The target was the PTS IIA-like nitrogen-regulatory protein PtsN, from Gammaproteobacteria.

Target sequence: MKLIDVLTPENTVASAEGGSKKRVLENLSVFLKERMEGVNADDLYQSLLARERLGSTGIGEGVAIPHCRLAGCEKITGALVKLADAVDFDAIDGEPVDLIFALIVPEEQNDEHLQVLSSIAELLQDETVRNALRQAGSDQDLFRIATGNDGD

Starting minibinder sequence: GESFEEFLEKRKEKLVRRLKDLLDFLPEVFVSPEEKEEYVEFFEENGEEAFLERFKNPELRRLFSILFKFVRRR

Predicted structure:
Amino acid sequence: MKLIDVLTPENTVASAEGGSKKRVLENLSVFLKERMEGVNADDLYQSLLARERLGSTGIGEGVAIPHCRLAGCEKITGALVKLADAVDFDAIDGEPVDLIFALIVPEEQNDEHLQVLSSIAELLQDETVRNALRQAGSDQDLFRIATGNDGD
Amino acid sequence: GESFEEFLEKRKEKLVRRLKDLLDFLPEVFVSPEEKEEYVEFFEENGEEAFLERFKNPELRRLFSILFKFVRRR
């Protein structure tokens, strides 16, 4: 499954307010609820919090990949957000996070879940890509860099 | 200072700690808490290359190989 299958220009934010880890997860939940049918924002927020309590989704290099399985979610949905100011996320390398790729998955799509997580991690592992994402001038630029959709 | 053996032990301990954090990153449906303990022991006994081959699910193996790049600073 490719990132263009889970991300749209409407689900990309080139400059967002962060504040705190909890605030980021709450804002993601409200943002995604507006873009997903049949999803309750409080349920999404609680699911993201519950996942985060098991261990931080801040994997290093200023990157976090909050993710959860959610009842009521009909298709795998991603959001890509660059924070204006990095936020303490209890990341594995101890560094604050400014690049967030959230992933919400229907409960029974396990293989697709792993495929998309791998695609997100592969994208964000690349330092050149992270630098380009951090310098994106618009939501559309952020989307193009993330999906490689220059030819479409 | 530090002997070569002490350097290798400290590097191994750091990598094992980060492995535990990466195992917590995975959704529990893919790796149970009991399996996490087994994976850590296997890594300590056999090293990274053998550890990656232990994942029978090729998607898990690929994901973990990528995640290791985040924790292995060069």

All structures and binding outcomes described here were computed, not measured.

## Round 1: F25L and L26Q

The starting design was the first parent. Its F25, in helix 1, packed against target T57, I59, I65 and H67 and made backbone hydrogen bonds to R51 and H67, while its loop residue L26 grazed target R51. The swaps were predicted to destabilize the complex severely and were dropped. No reliable pose emerged, so contacts could not explain the result.

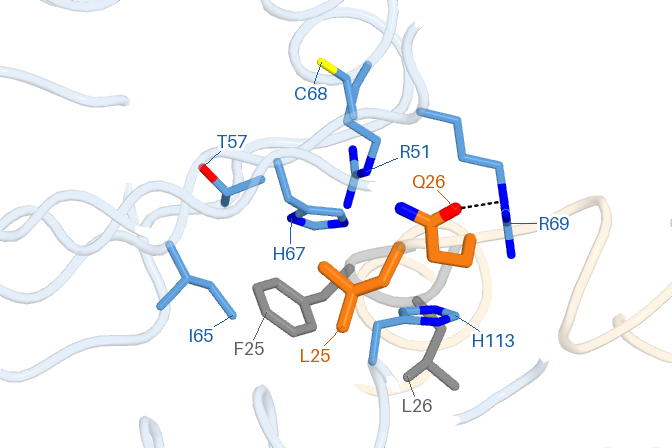
F25L and L26Q near target R51, T57, I65 and H67, with old side chains gray, new ones orange and target residues blue. Here and below, any dashes link polar atoms that lie close in one sampled model; the description keeps to bonds found in a majority of the models.

## Round 2: D24L and F25L

Binder D24, next to F25, had a backbone hydrogen bond to target R51. Predicted affinity was lower with this pair, and the parent stayed. L24 added packing against target L54 and G55, but L25 no longer reached I59 or I65. Leucine may have been too small to replace the ring.

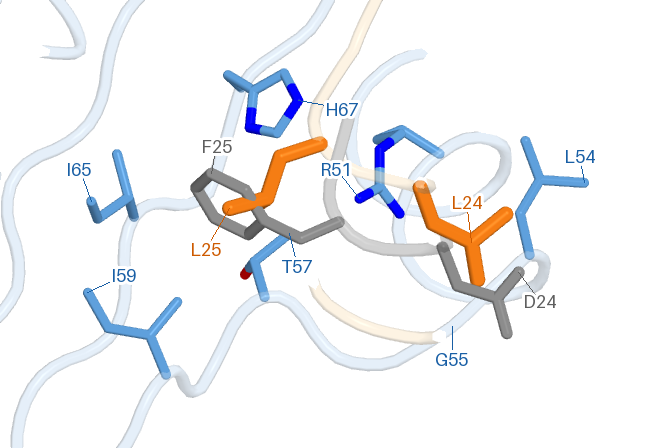
D24L and F25L with target R51, L54, G55, I59, I65 and H67.

## Round 3: D21G and V29Y

Binder D21, in helix 1, rested on target I92, and V29, in the following loop, on target R69. The swaps were expected to help, and both entered the new parent. G21 hardly met I92, whereas Y29 packed against target R69, N110 and H113 and hydrogen-bonded to H113. Tyrosine's reach and hydroxyl could explain the gain, as could removing a charge beside hydrophobic I92; neither swap was tested alone.

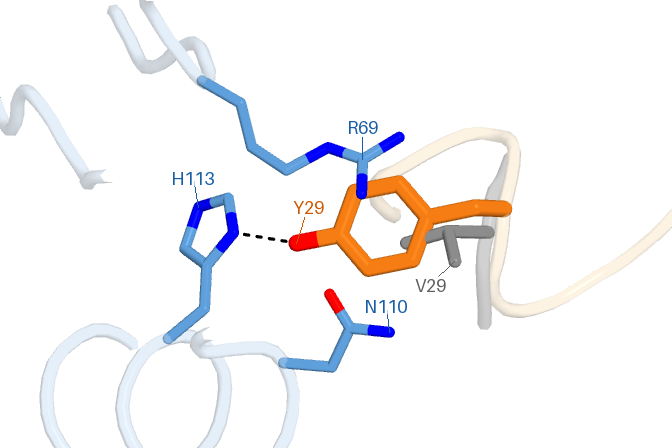
V29Y with target R69, N110 and H113.

## Round 4: R18S

Binder R18, in helix 1, lay against target I92 and D93. Serine was computed to be favorable, and this design became the parent. S18 still touched I92, but the pose shifted. Binder K14 gained a salt bridge to target D90, a hydrogen bond to the A91 backbone and packing on I92, while the L22 contact with I92 and the backbone bonds to target R51 disappeared. Removing the bulky arginine probably let helix 1 settle differently against this target loop.

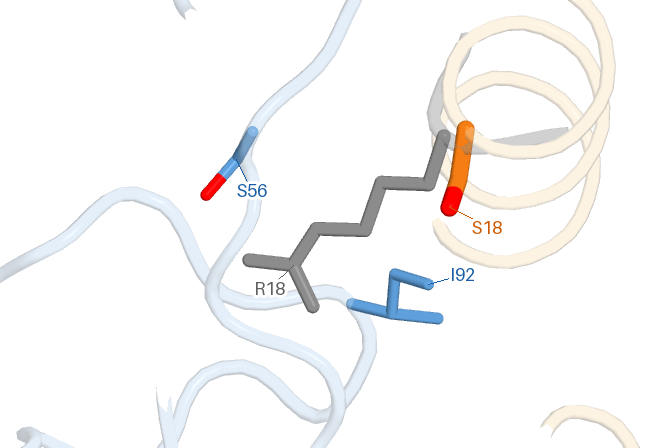
R18S with target S56 and I92, the old binder overlaid on the new pose.

## Round 5: L26V and E44D

In the parent's pose, L26 packed against target L114, and E44, in binder helix 2, had no lasting target contact. By the model, the variant was less likely to bind, and it was set aside. V26 only brushed target R51, L114 and L117, and D44 stayed out of the interface. The pose shifted, restoring the R51 bonds and losing the K14 contacts, perhaps because valine was too short to brace the loop.

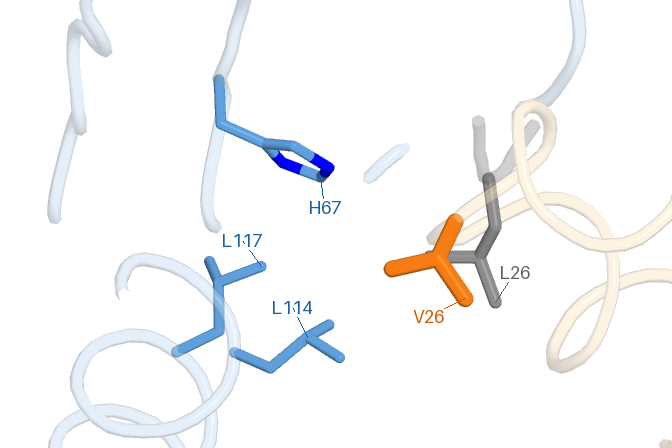
L26V with target H67, L114 and L117, the old binder overlaid on the new pose.

## Round 6: L15A and L22F

Both sat in binder helix 1, where L15 packed against target I92 and L22 skimmed target R51, H67 and L117. The pair was expected to hurt and was not kept. A15 lost I92, F22 took it up, and the pose moved, breaking the K14 contacts. L15 may have helped hold the helix in place.

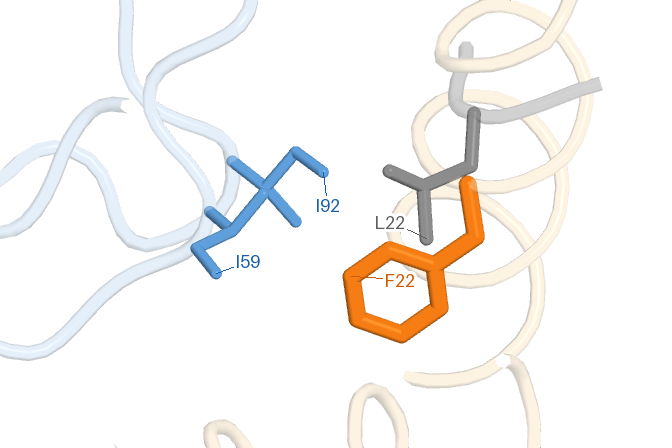
L22F with target I59 and I92, the old binder overlaid on the new pose.

## Round 7: E59S

Binder E59, in helix 4, packed against target L114 and S118 and hydrogen-bonded to S118. Serine gave lower predicted affinity, so the parent stood. S59 touched only L114, and a pose shift again cost the K14 contacts. The short side chain probably could not reach S118.

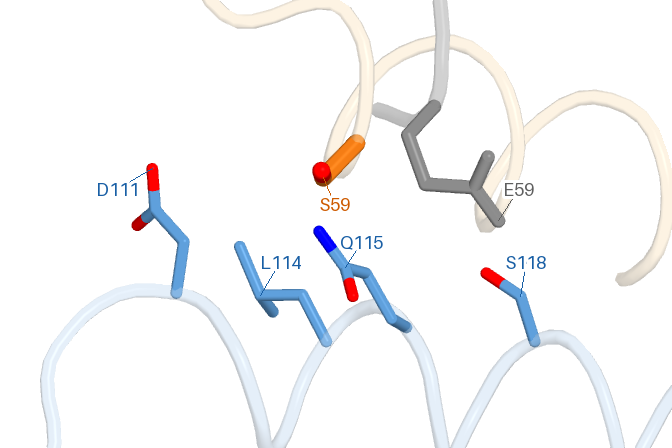
E59S with target D111, L114, Q115 and S118.

## Round 8: L26E and E28R

In the binder loop, L26 leaned on target L114, while E28 packed against target Q109 and shared a backbone hydrogen bond with it. The swaps were computed to be highly unfavorable and were discarded. E26 formed a salt bridge with target R69 and R28 with target D111, but E26 also sat near D111's like charge. Hydrogen bonds from binder R17, D24 and Y29 were lost. The new salt bridges apparently could not offset the lost hydrophobic packing and hydrogen bonds.

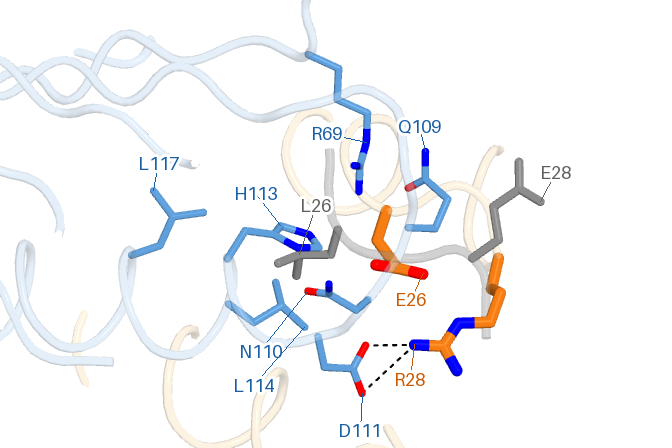
L26E and E28R with target R69, Q109, D111 and L114.

## Round 9: K14R and L22F

Binder K14 engaged target D90, A91 and I92, and L22 made only glancing contacts. Predicted affinity was about the same, and the parent was retained. R14 kept the salt bridge and I92 packing but lost the A91 bond, while F22 packed against target I59, H67 and L117. That phenylalanine was tolerated here pointed toward L15A as the problem in round 6.

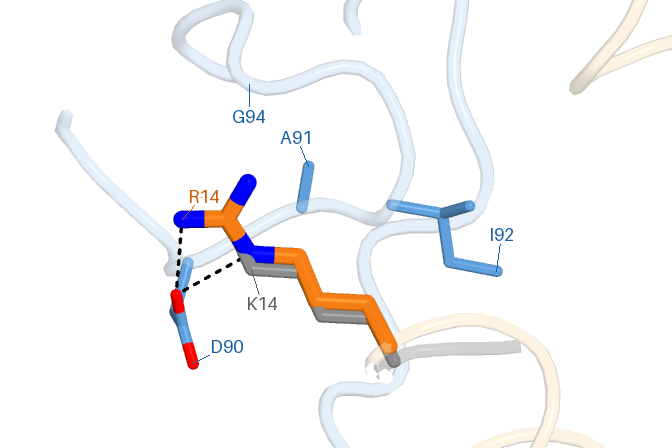
K14R with target D90, A91 and I92.

## Round 10: S18N and Y29E

Binder S18 touched target I92, and Y29 now packed against target D111, hydrogen-bonding to both its side chain and backbone. The model made this variant far less likely to bind, and it was abandoned. N18 added a hydrogen bond to the target S56 backbone, but E29 replaced tyrosine's interactions with a negative charge beside D111. That repulsion was a plausible cause, though the swaps were not separated.

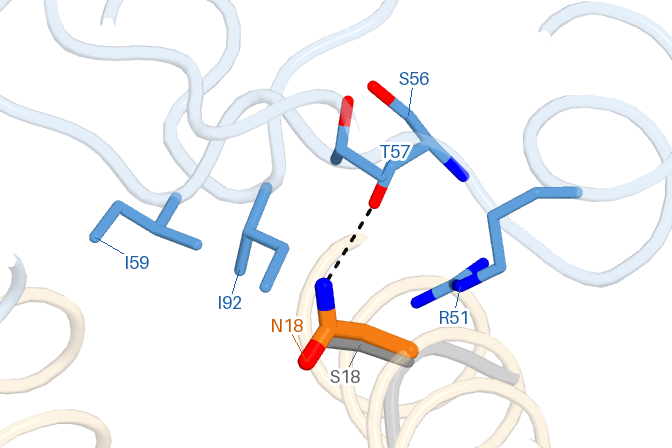
S18N with target S56, T57 and I92.

## Round 11: E59K

This swap reversed the charge of binder E59, which contacted target L114 and S118. It was predicted to destabilize the complex, and glutamate stayed. K59 packed against target D111, L114 and Q115 and formed a salt bridge with D111, but it left S118, and the pose shifted away from the K14 contacts. Serine had also lost S118, suggesting that this hydrogen bond helped set the pose.

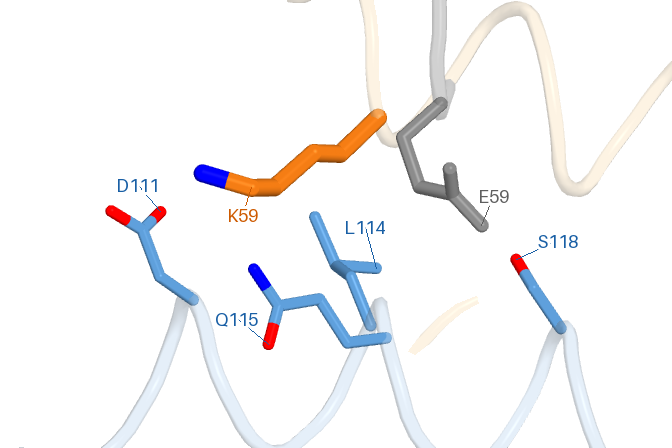
E59K with target D111, L114, Q115 and S118.

## Round 12: R11K and E28I

Binder R11, in helix 1, packed against target I92, and E28 against target Q109. The pair was expected to hurt badly and was not carried forward. K11 scarcely reached I92, and I28 kept the backbone bond to Q109 without the packing. Binder R17 and E59 also lost their hydrogen bonds to target R53 and S118. These scattered losses may have added up, but did not clearly explain so large a drop.

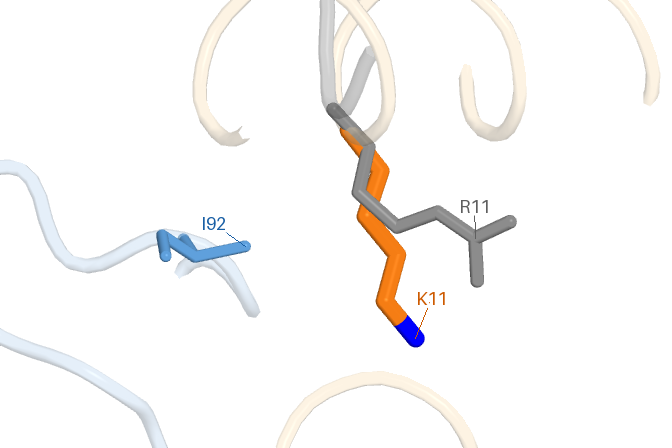
R11K with target I92.

## Round 13: K14R

Binder K14, the partner of target D90, A91 and I92, was now swapped alone. The change was computed to be roughly neutral, leaving the parent in place. R14 again kept D90 and I92 without the A91 bond, so a long, positive side chain seemed to be enough. The match with round 9 implied that L22F had added little.

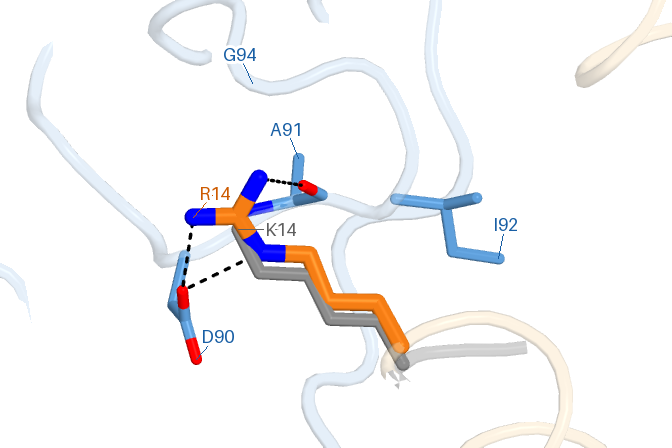
K14R with target D90, A91, I92 and G94.

## Round 14: D24F and R73T

Binder D24 packed against target L54 and had a backbone hydrogen bond to target R69. R73, near the binder's C-terminus, touched target E61 and lay near the like charge of target R130. Predicted affinity fell, and neither swap was kept. T73 hydrogen-bonded to E61 and avoided the repulsion, but F24 made no stable contact, and binder R17 and E59 lost their hydrogen bonds. Those losses probably outweighed any relief at position 73.

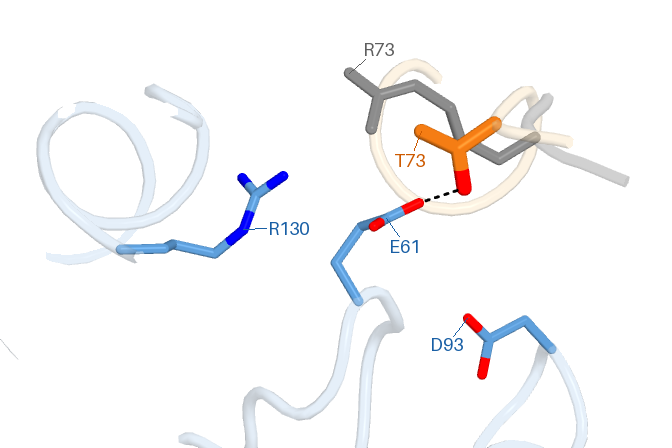
R73T with target E61, D93 and R130.

## Round 15: L60M

Binder L60, in helix 4, packed against target L114. Methionine was computed to be unfavorable and was rejected. M60 still met L114, yet the pose shifted and the K14 contacts vanished. The local contacts did not explain this, although branched leucine may have supported the pose better than flexible methionine.

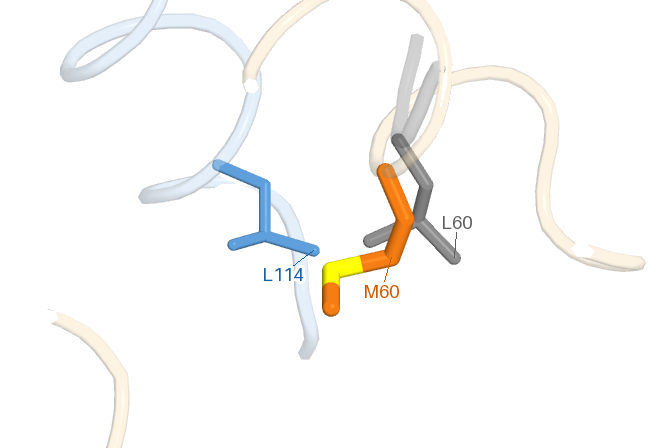
L60M with target L114.

## Round 16: F25Y and F30M

Binder F25 packed against target H67, C68, R69, V105 and L117, and the loop residue F30 against target D111 and L114. The swaps were predicted to destabilize the complex greatly, and the parent remained. M30 kept the same partners, but Y25 left V105 and L117 and hydrogen-bonded to target H113. Backbone bonds to target R53, R69 and Q109 were lost too. The hydroxyl may have drawn the ring off its hydrophobic seat, though F30M could also have contributed.

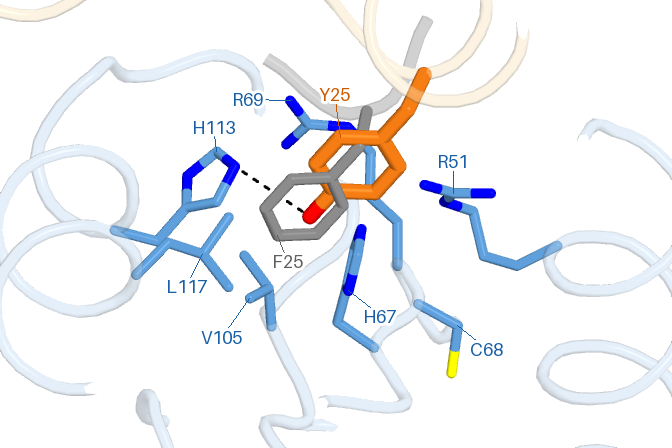
F25Y with target H67, R69, V105, H113 and L117.

## What the predictions favored

The best design came from round 4 and carried D21G, V29Y and R18S. Its predicted affinity was far higher than the starting design's, and its interface was modelled with confidence.

Final sequence: GESFEEFLEKRKEKLVRSLKGLLDFLPEYFVSPEEKEEYVEFFEENGEEAFLERFKNPELRRLFSILFKFVRRR

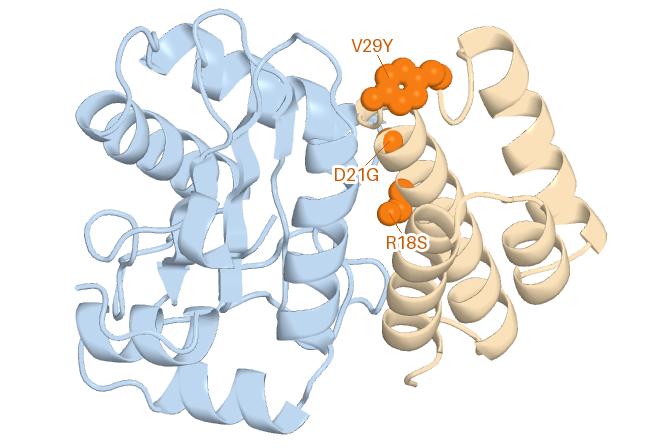
The final complex, with the target pale blue, the binder pale orange and side chains that differ from the start as orange spheres.

In binder helix 1, the predictions favored small serine at 18, lysine or arginine at 14 facing target D90, and R11 and L15 around target I92. Further along, they favored phenylalanine at 25 against target H67, V105 and L117, tyrosine at 29 beside target D111, and hydrophobic L26 and F30 on target L114. Most of these preferences were inferred from paired swaps.

In helix 4, glutamate at 59, bonded to target S118, and leucine at 60 were preferred to the alternatives tried. Binder R62, L63, I66, L67 and F70 were never varied, but supplied a salt bridge to target E122 and broad hydrophobic packing around target I59, L117, A121 and L124.

The predictions argued against acidic residues at binder positions 26 and 29 near target D111, against replacing F25 or shortening L15 or L26, and against trading existing packing and hydrogen bonds for new salt bridges. Every swap that shifted the pose and pulled binder K14 off target D90 came with lower predicted affinity.